Scientist: What surface does this nanobody cover on its target, a bacterial DNA-binding protein?

The target is: MSEALRIVCDTNTLISYLLLPNSVSSIAVRKAFERGVLLVSESTLNELADVLSRPKFDRYISLEDRQAFFRLFSRMYERVHIVYPVNACRDPKDNQFLEVAVNGGASIIISGDADLLVLHPFQGISILTAAQFNAL

The starting nanobody is: QVQLVESGGGLVQPGGSLRLSCVASGFTSDYFAMNWFRQAPGKEREFVAGVIFVDGATYYADSVKGRFTVSRDDAKNTVYLQMNSLKPEDTGVYYCKRLELGGFTSLWGQGTQVTVSS

Structure prediction before any mutation:
């Protein structure tokens, strides 16, 4: 049996997991929880919370259900304190996912974002699509 | 087959108390929330209180804080809502709802009527 994995998911992967229960992203996030621990930072959590609070999601899920999701999710992740900054992405906002992975000792980042994927492998960290992660 | 069954509703005077139960069957995971909602006639359902099952953390709407308490009995797969100091505006049908991670598969019970009236 493998060691427990330490995994980062980008915001869009988590949003797809939330909204699309049978999606490739949903399968990947469930597999990540089964195989190890999901890592987040204050910055990545704030982005997730900000995106989910947008009115466009009201037609999919109620505000109360989104709040319940965050309460559940908070029992499932490990929070990483960022002490070593990373500046490698074309879009500076994406650096936060590399920072979580580096500071948290992650082996895998799951993302569909080309700006992150192009950096694979990053300091020994695999950057994979949800489909690539599911194939492991 | 997964089911939620609420019970314990009834007619009560203002200032009185009731204890609602929500019995869950057919579930195999601890990673869920059980929320209580209520609906008054002509109004939308509103959140009342809830609990995270894995660690027992509870949370409440402002309108019920200090008066209502959520608890659970893991051996009986039951969530309770203790309602004290009841007011006429607490009148409605009370529902329990289960929310799981990974796709918002949610399940509602059929509801139990609570009426607060002199």
């Amino acid at each position: 049996m493998s060691e427990a994995l330490r995994i980062v998911c980008d915001t869009n992967t988590l949003i797809s997991y939330l909204l699309l229960p049978n999606s490739v992203s949903s399968i990947a996030v469930r597999k990540a929880f089964e195989r190890g621990v999901l890592l987040v930072s204050e910055s990545t959590l704030n982005e997730l919370a900000d995106v989910l609070s947008r009115p466009k999601f009201d037609r999919y899920i109620s505000l109360e259900d989104r709040q319940a999701f965050f309460r559940l999710f908070s029992r499932m992740y490990e929070r990483v304190h960022i002490v070593y900054p990373v500046n490698a992405c074309r879009d500076p906002k994406d650096n936060q996912f590399l920072e979580v992975a580096v500071n948290g000792g992650a082996s895998i980042i799951i993302s569909g974002d080309a700006d992150l994927l192009v950096l694979h492998p990053f300091q020994g960290i695999s950057i994979l699509t949800a489909a690539q992660f599911n194939a492991l | 087959q997964v089911q939620l069954v609420e019970s314990g509703g009834g007619l009560v005077q203002p200032g009185g108390s009731l204890r609602l139960s929500c019995v869950a069957s057919g579930f195999t995971s601890d990673y869920f929330a059980m929320n209580w909602f209520r609906q008054a006639p002509g109004k939308e359902r509103e959140f009342v209180a809830g609990v995270i099952f894995v660690d027992g953390a509870t949370y409440y709407a402002d309108s019920v804080k200090g008066r209502f308490t959520v608890s659970r009995d893991d051996a009986k797969n039951t969530v309770y809502l203790q309602m004290n100091s009841l007011k006429p505006e607490d009148t409605g049908v009370y529902y329990c709802k289960r929310l799981e991670l990974g796709g918002f598969t949610s399940l509602w019970g059929q509801g139990t009527q609570v009426t607060v009236s002199s």

Colleague: A largely helical patch of hydrophobic side chains, bordered by charged ones. Structures and outcomes here all come from a prediction model, and real binding may differ. Numbering is sequential along each chain, not by an antibody scheme.

Scientist: In the binder's CDR3, Leu99 rests on target Ala68. What does phenylalanine in its place do?

Colleague: Predicted binding is about the same. The ring also reaches target Leu18, Asp65, Phe69 and Leu72, but binder Leu101 and Phe104 lose contacts, perhaps cancelling the gain. Leu99 stays.

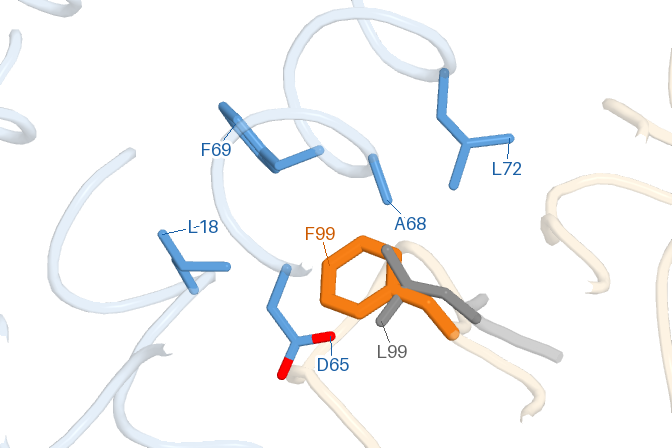
Phenylalanine (orange) in place of Leu99 (gray), with target Leu18, Asp65, Ala68, Phe69 and Leu72 (blue). Throughout, dashed lines are the polar contacts of just the one model drawn; the text follows the consensus of the predictions, so the two can differ.

Scientist: And isoleucine in place of Leu101, which lies against target Tyr17, Phe69, Leu72, Phe73 and Met76?

Colleague: The mutant is a comparable predicted binder, so leucine remains. Isoleucine loses Phe69 but keeps the rest, and is presumably hydrophobic enough to serve.

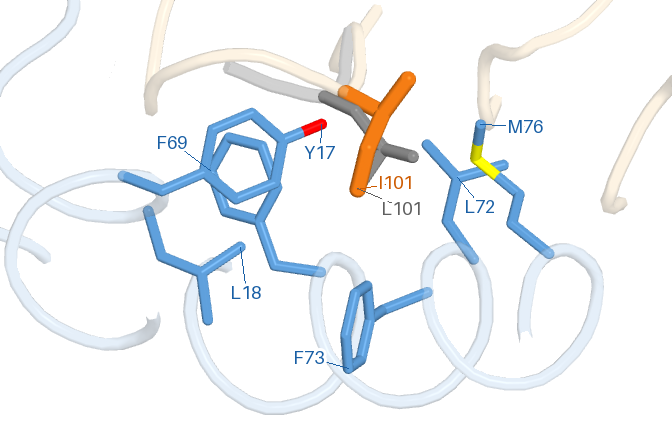
Isoleucine in place of Leu101, among target Tyr17, Phe69, Leu72, Phe73 and Met76.

Scientist: Tyr59 in CDR2 leans on target Arg71. Suppose phenylalanine takes its place?

Colleague: Predicted binding hardly changes, and tyrosine stays. The ring still meets Arg71, suggesting the hydroxyl adds little.

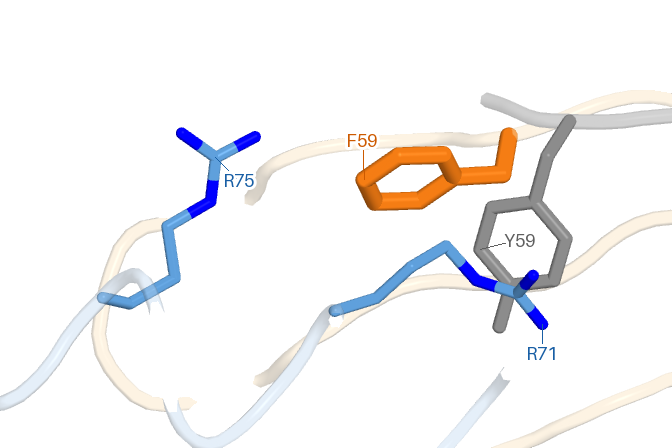
Phenylalanine in place of Tyr59, near target Arg71 and Arg75.

Scientist: What about tyrosine in place of CDR3's Gly103, which grazes target Tyr17, Leu18 and Pro21?

Colleague: It makes no clear difference to predicted binding and is dropped. Tyrosine reaches target Arg30 while binder Phe104 loses target Phe69, possibly an even trade.

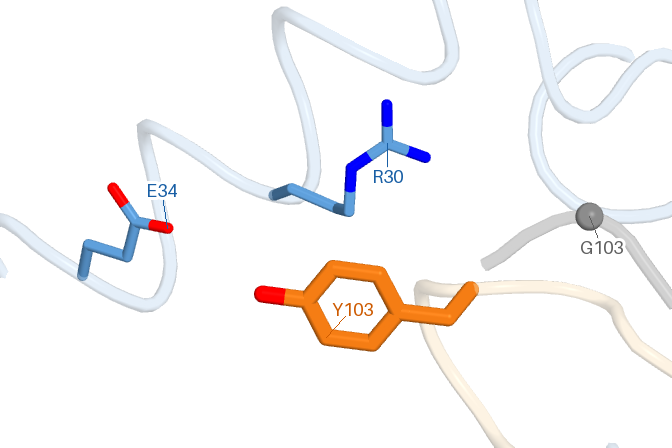
Tyrosine in place of Gly103, near target Arg30 and Glu34, with the old binder overlaid on the new pose.

Scientist: Next door, Gly102 hydrogen-bonds through its backbone to target Tyr17. How does glutamine fare there?

Colleague: This mutant is a better predicted binder and becomes the current lead. Glutamine packs against target Tyr17 and Pro21, and hydrogen-bonds to Ser26, Arg30 and the Tyr17 backbone. Its long, amide-tipped side chain probably satisfies polar groups that glycine cannot reach. Binder Phe104 also gains target Leu52.

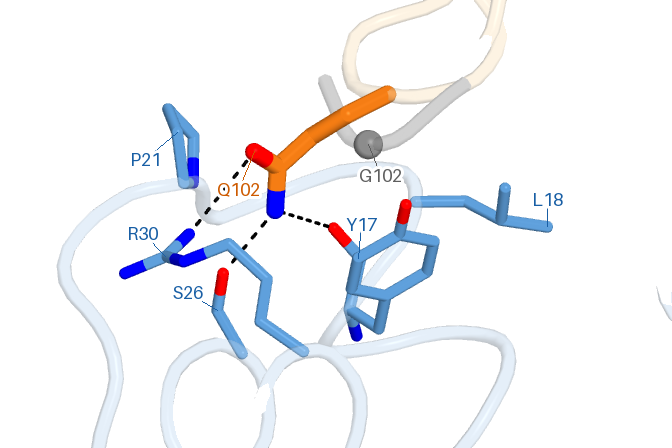
Glutamine in place of Gly102, with target Tyr17, Pro21, Ser26 and Arg30.

Scientist: Ile52 in CDR2 touches target Arg71, Leu72 and Arg75. What about valine in its place?

Colleague: Predicted binding holds level, so isoleucine is kept. The shorter valine loses Arg71, but binder Ala57 picks up Arg75, which may compensate.

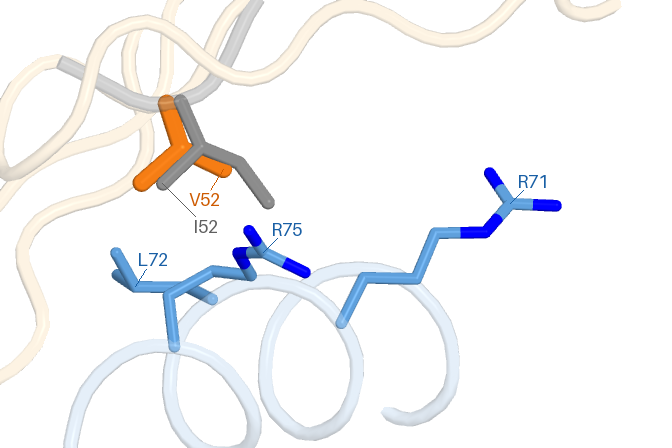
Valine in place of Ile52, beside target Arg71, Leu72 and Arg75.

Scientist: CDR2's Asp55 forms a salt bridge with target Arg75, and Tyr59 contacts Arg71. What if glycine replaces Asp55 and arginine replaces Tyr59?

Colleague: The pair is predicted to impair binding severely and is discarded. No reliable pose emerges. Removing an acid and adding a positive charge beside the target's arginines could both hurt, but their effects can't be separated.

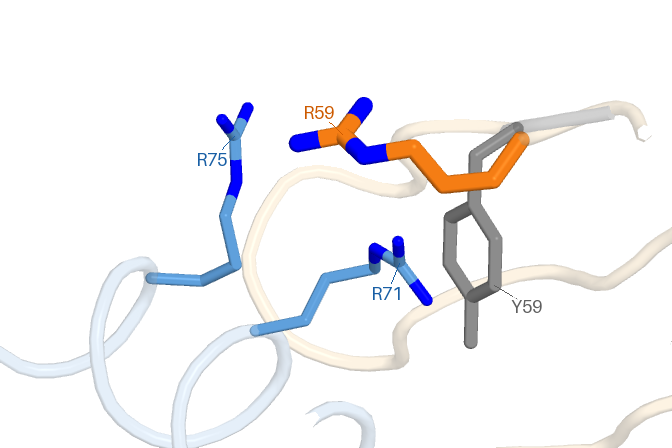
Arginine in place of Tyr59, overlaid on the earlier pose near target Arg71 and Arg75.

Scientist: In CDR1, Tyr31 sits against target Phe33 and Met76. What does tryptophan do there?

Colleague: It leaves predicted binding much as it is, and Tyr31 stays. Tryptophan keeps Met76 and swaps Phe33 for Arg75, which binder Ile52 loses. Binder Lys97 gains a salt bridge to target Glu64. The changes seem to balance.

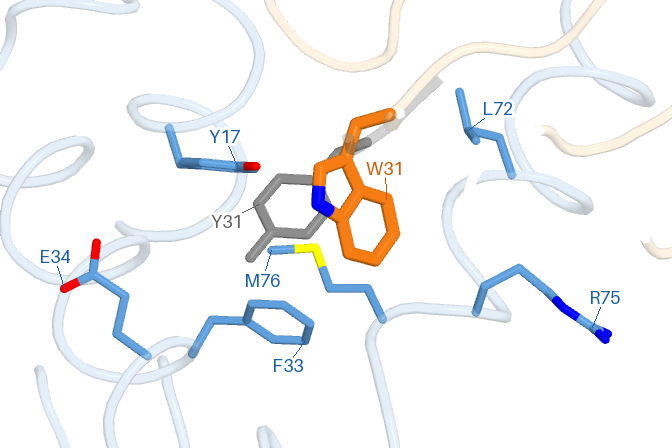
Tryptophan in place of Tyr31, near target Phe33, Arg75 and Met76.

Scientist: CDR3's Phe104 contacts target Leu18, Leu19, Leu52, Tyr60, Ile61 and Phe69. And with methionine in its place?

Colleague: That substitution is predicted to improve binding, and joins Gln102 in the current lead. Methionine retains only Leu18, Leu52, Ile61 and Phe69, so the contacts don't explain the gain. A flexible chain may fit this hydrophobic spot more easily than a rigid ring.

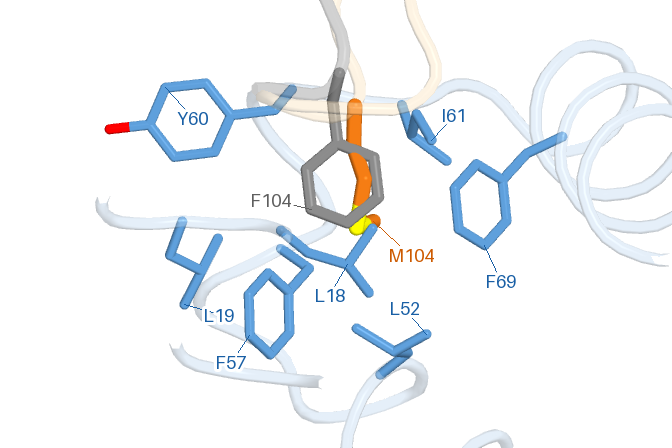
Methionine in place of Phe104, among target Leu18, Leu52, Ile61 and Phe69.

Scientist: What if glycine returns in place of Gln102, with its hydrogen bonds to target Tyr17, Ser26 and Arg30?

Colleague: The result is a far poorer predicted binder, so glutamine stays. Only a backbone hydrogen bond to Tyr17 remains at this position, and binder Tyr31, Leu101 and Met104 each lose contact with part of the target. Glutamine probably helps seat the whole loop.

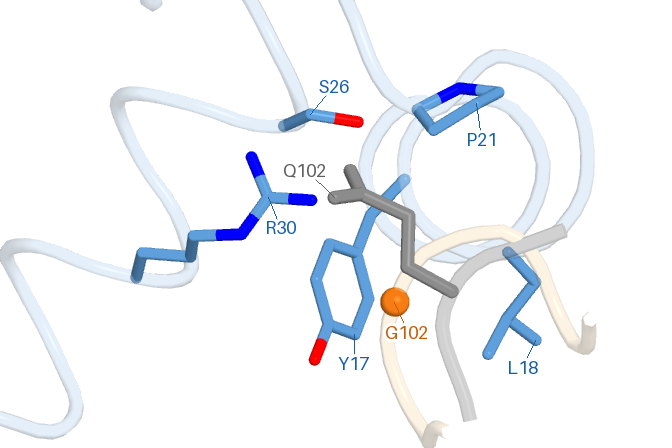
Glycine in place of Gln102, with target Tyr17, Pro21, Ser26 and Arg30.

Scientist: Leu99 now touches target Ala68 and Phe69. How does phenylalanine in its place fare in the current lead?

Colleague: Here it gives a better predicted binder and is carried forward. The ring covers target Asp65, Ala68, Phe69 and Leu72, this time at no cost to its neighbours' contacts. With Gln102 and Met104 present, the loop may accommodate it better, so a neutral substitution can be worth revisiting.

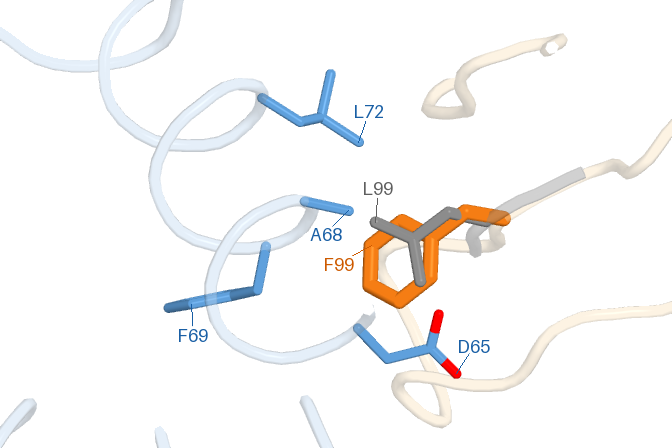
Phenylalanine in place of Leu99, against target Asp65, Ala68, Phe69 and Leu72.

Scientist: And asparagine in place of Leu101, now surrounded by target Tyr17, Leu18, Phe69, Leu72 and Met76?

Colleague: It is predicted to impair binding greatly, and leucine stays. The model finds no convincing pose. Since isoleucine is tolerated, the likely problem is burying a polar amide among hydrophobic side chains.

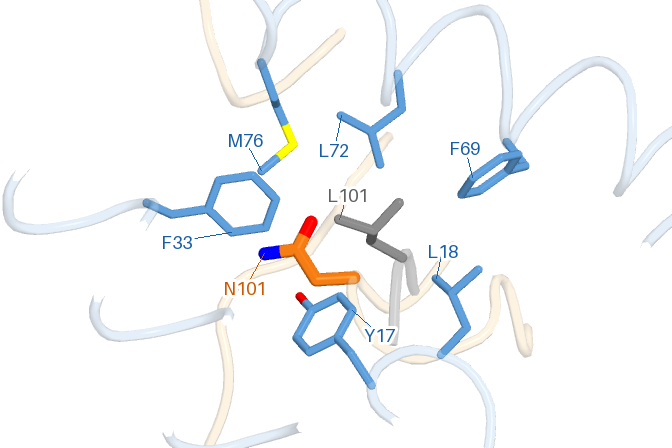
Asparagine in place of Leu101, overlaid on the earlier pose among target Tyr17, Leu18, Phe69, Leu72 and Met76.

Scientist: Gly103 now makes a backbone-to-backbone hydrogen bond with target Leu18. What about aspartate there?

Colleague: The mutant is a much poorer predicted binder, so glycine remains. Its placement on the target is uncertain. Tyrosine is tolerated in the starting design, so bulk alone may not be the cause. A charge beside Leu18 could be costly, or the altered loop may now need glycine.

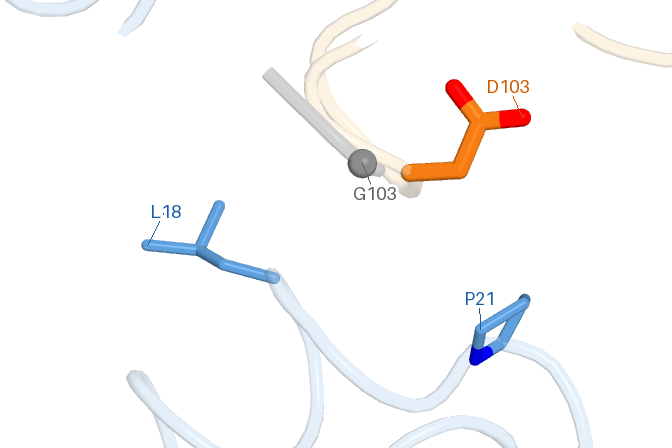
Aspartate in place of Gly103, overlaid on the earlier pose near target Leu18 and Pro21.

Scientist: CDR1's Phe32 just brushes target Leu72, and CDR2's Val54 rests on Met76. What of tyrosine in place of Phe32 with serine in place of Val54?

Colleague: Together they are predicted to impair binding, and neither is kept. Tyrosine still only brushes Leu72, while serine merely skims Leu72, Arg75 and Met76. Lost hydrophobic packing is plausible, though this mutant can't assign the blame.

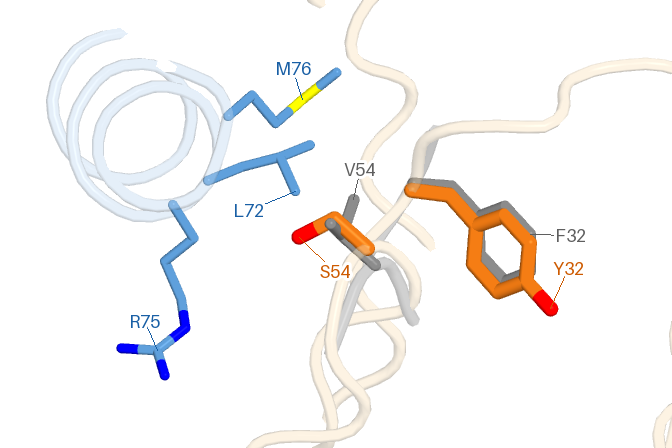
Serine in place of Val54 and tyrosine in place of Phe32, near target Leu72, Arg75 and Met76.

Scientist: And glutamate alone in place of Val54, at that Met76 contact?

Colleague: This is a poorer predicted binder, so valine stays. Glutamate scarcely meets Met76 or Arg75 and forms no salt bridge. As with serine, a polar group seems a poor substitute for valine's packing.

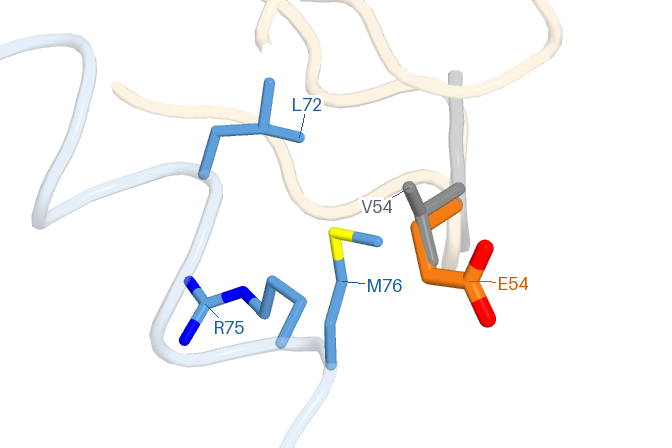
Glutamate in place of Val54, near target Leu72, Arg75 and Met76.

Scientist: Ile52 touches target Arg71, Leu72 and Arg75, and Tyr59 touches Arg71. What about tyrosine in place of Ile52 with tryptophan in place of Tyr59?

Colleague: The combination is predicted to improve binding and becomes the current lead. Tyr52 keeps isoleucine's partners, while Trp59 makes no consistent target contact. Binder Leu101 trades target Leu18 for Phe33, and Lys97 loses its salt bridge to target Asp65. An aromatic ring may suit the flanking arginines, but neither substitution can be credited alone.

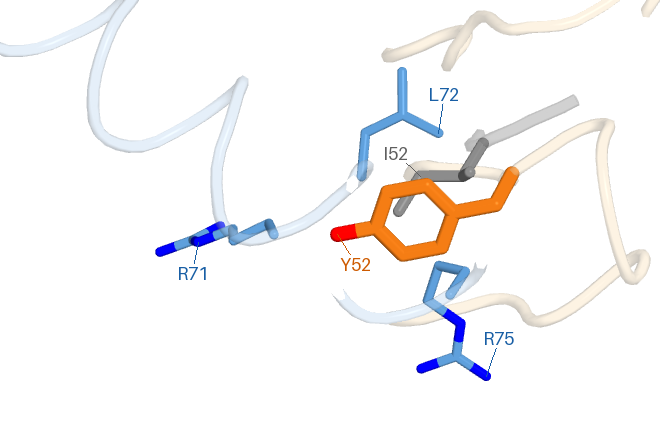
Tyrosine in place of Ile52, against target Arg71, Leu72 and Arg75.

Scientist: Which design is best overall?

Colleague: That one, carrying Tyr52, Trp59, Phe99, Gln102 and Met104. It is a far better predicted binder than the start, with a confidently modelled interface.

Its sequence is: QVQLVESGGGLVQPGGSLRLSCVASGFTSDYFAMNWFRQAPGKEREFVAGVYFVDGATWYADSVKGRFTVSRDDAKNTVYLQMNSLKPEDTGVYYCKRFELQGMTSLWGQGTQVTVSS

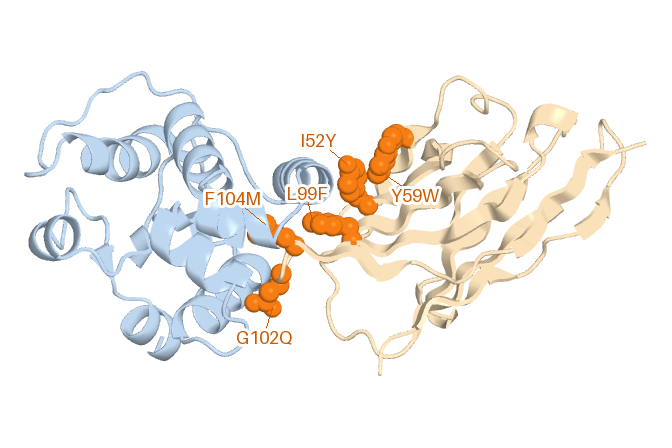
The final complex, with the target pale blue, the binder pale orange and side chains that differ from the start as orange spheres.

Scientist: So what does this target want from a binder?

Colleague: The predictions favor a hydrophobic CDR3 with a polar anchor. That means an aliphatic residue at 101 against target Tyr17, Leu72 and Met76, methionine at 104 by Leu18 and Ile61, and, in that setting, phenylalanine at 99 over Ala68 and Phe69. Glutamine at 102 supplies hydrogen bonds to Tyr17, Ser26 and Arg30, while Gly103 pairs with the Leu18 backbone.

Around these, binder Tyr31 and Val54 cover target Met76, and Tyr52 lies along Arg71 and Arg75. Binder Asp55 and Lys97 form salt bridges with target Arg75 and Glu64, respectively. The predictions argue against polar residues at 101 or 54, glycine at 102, aspartate at 103, and removing the acid at 55 while adding arginine at 59.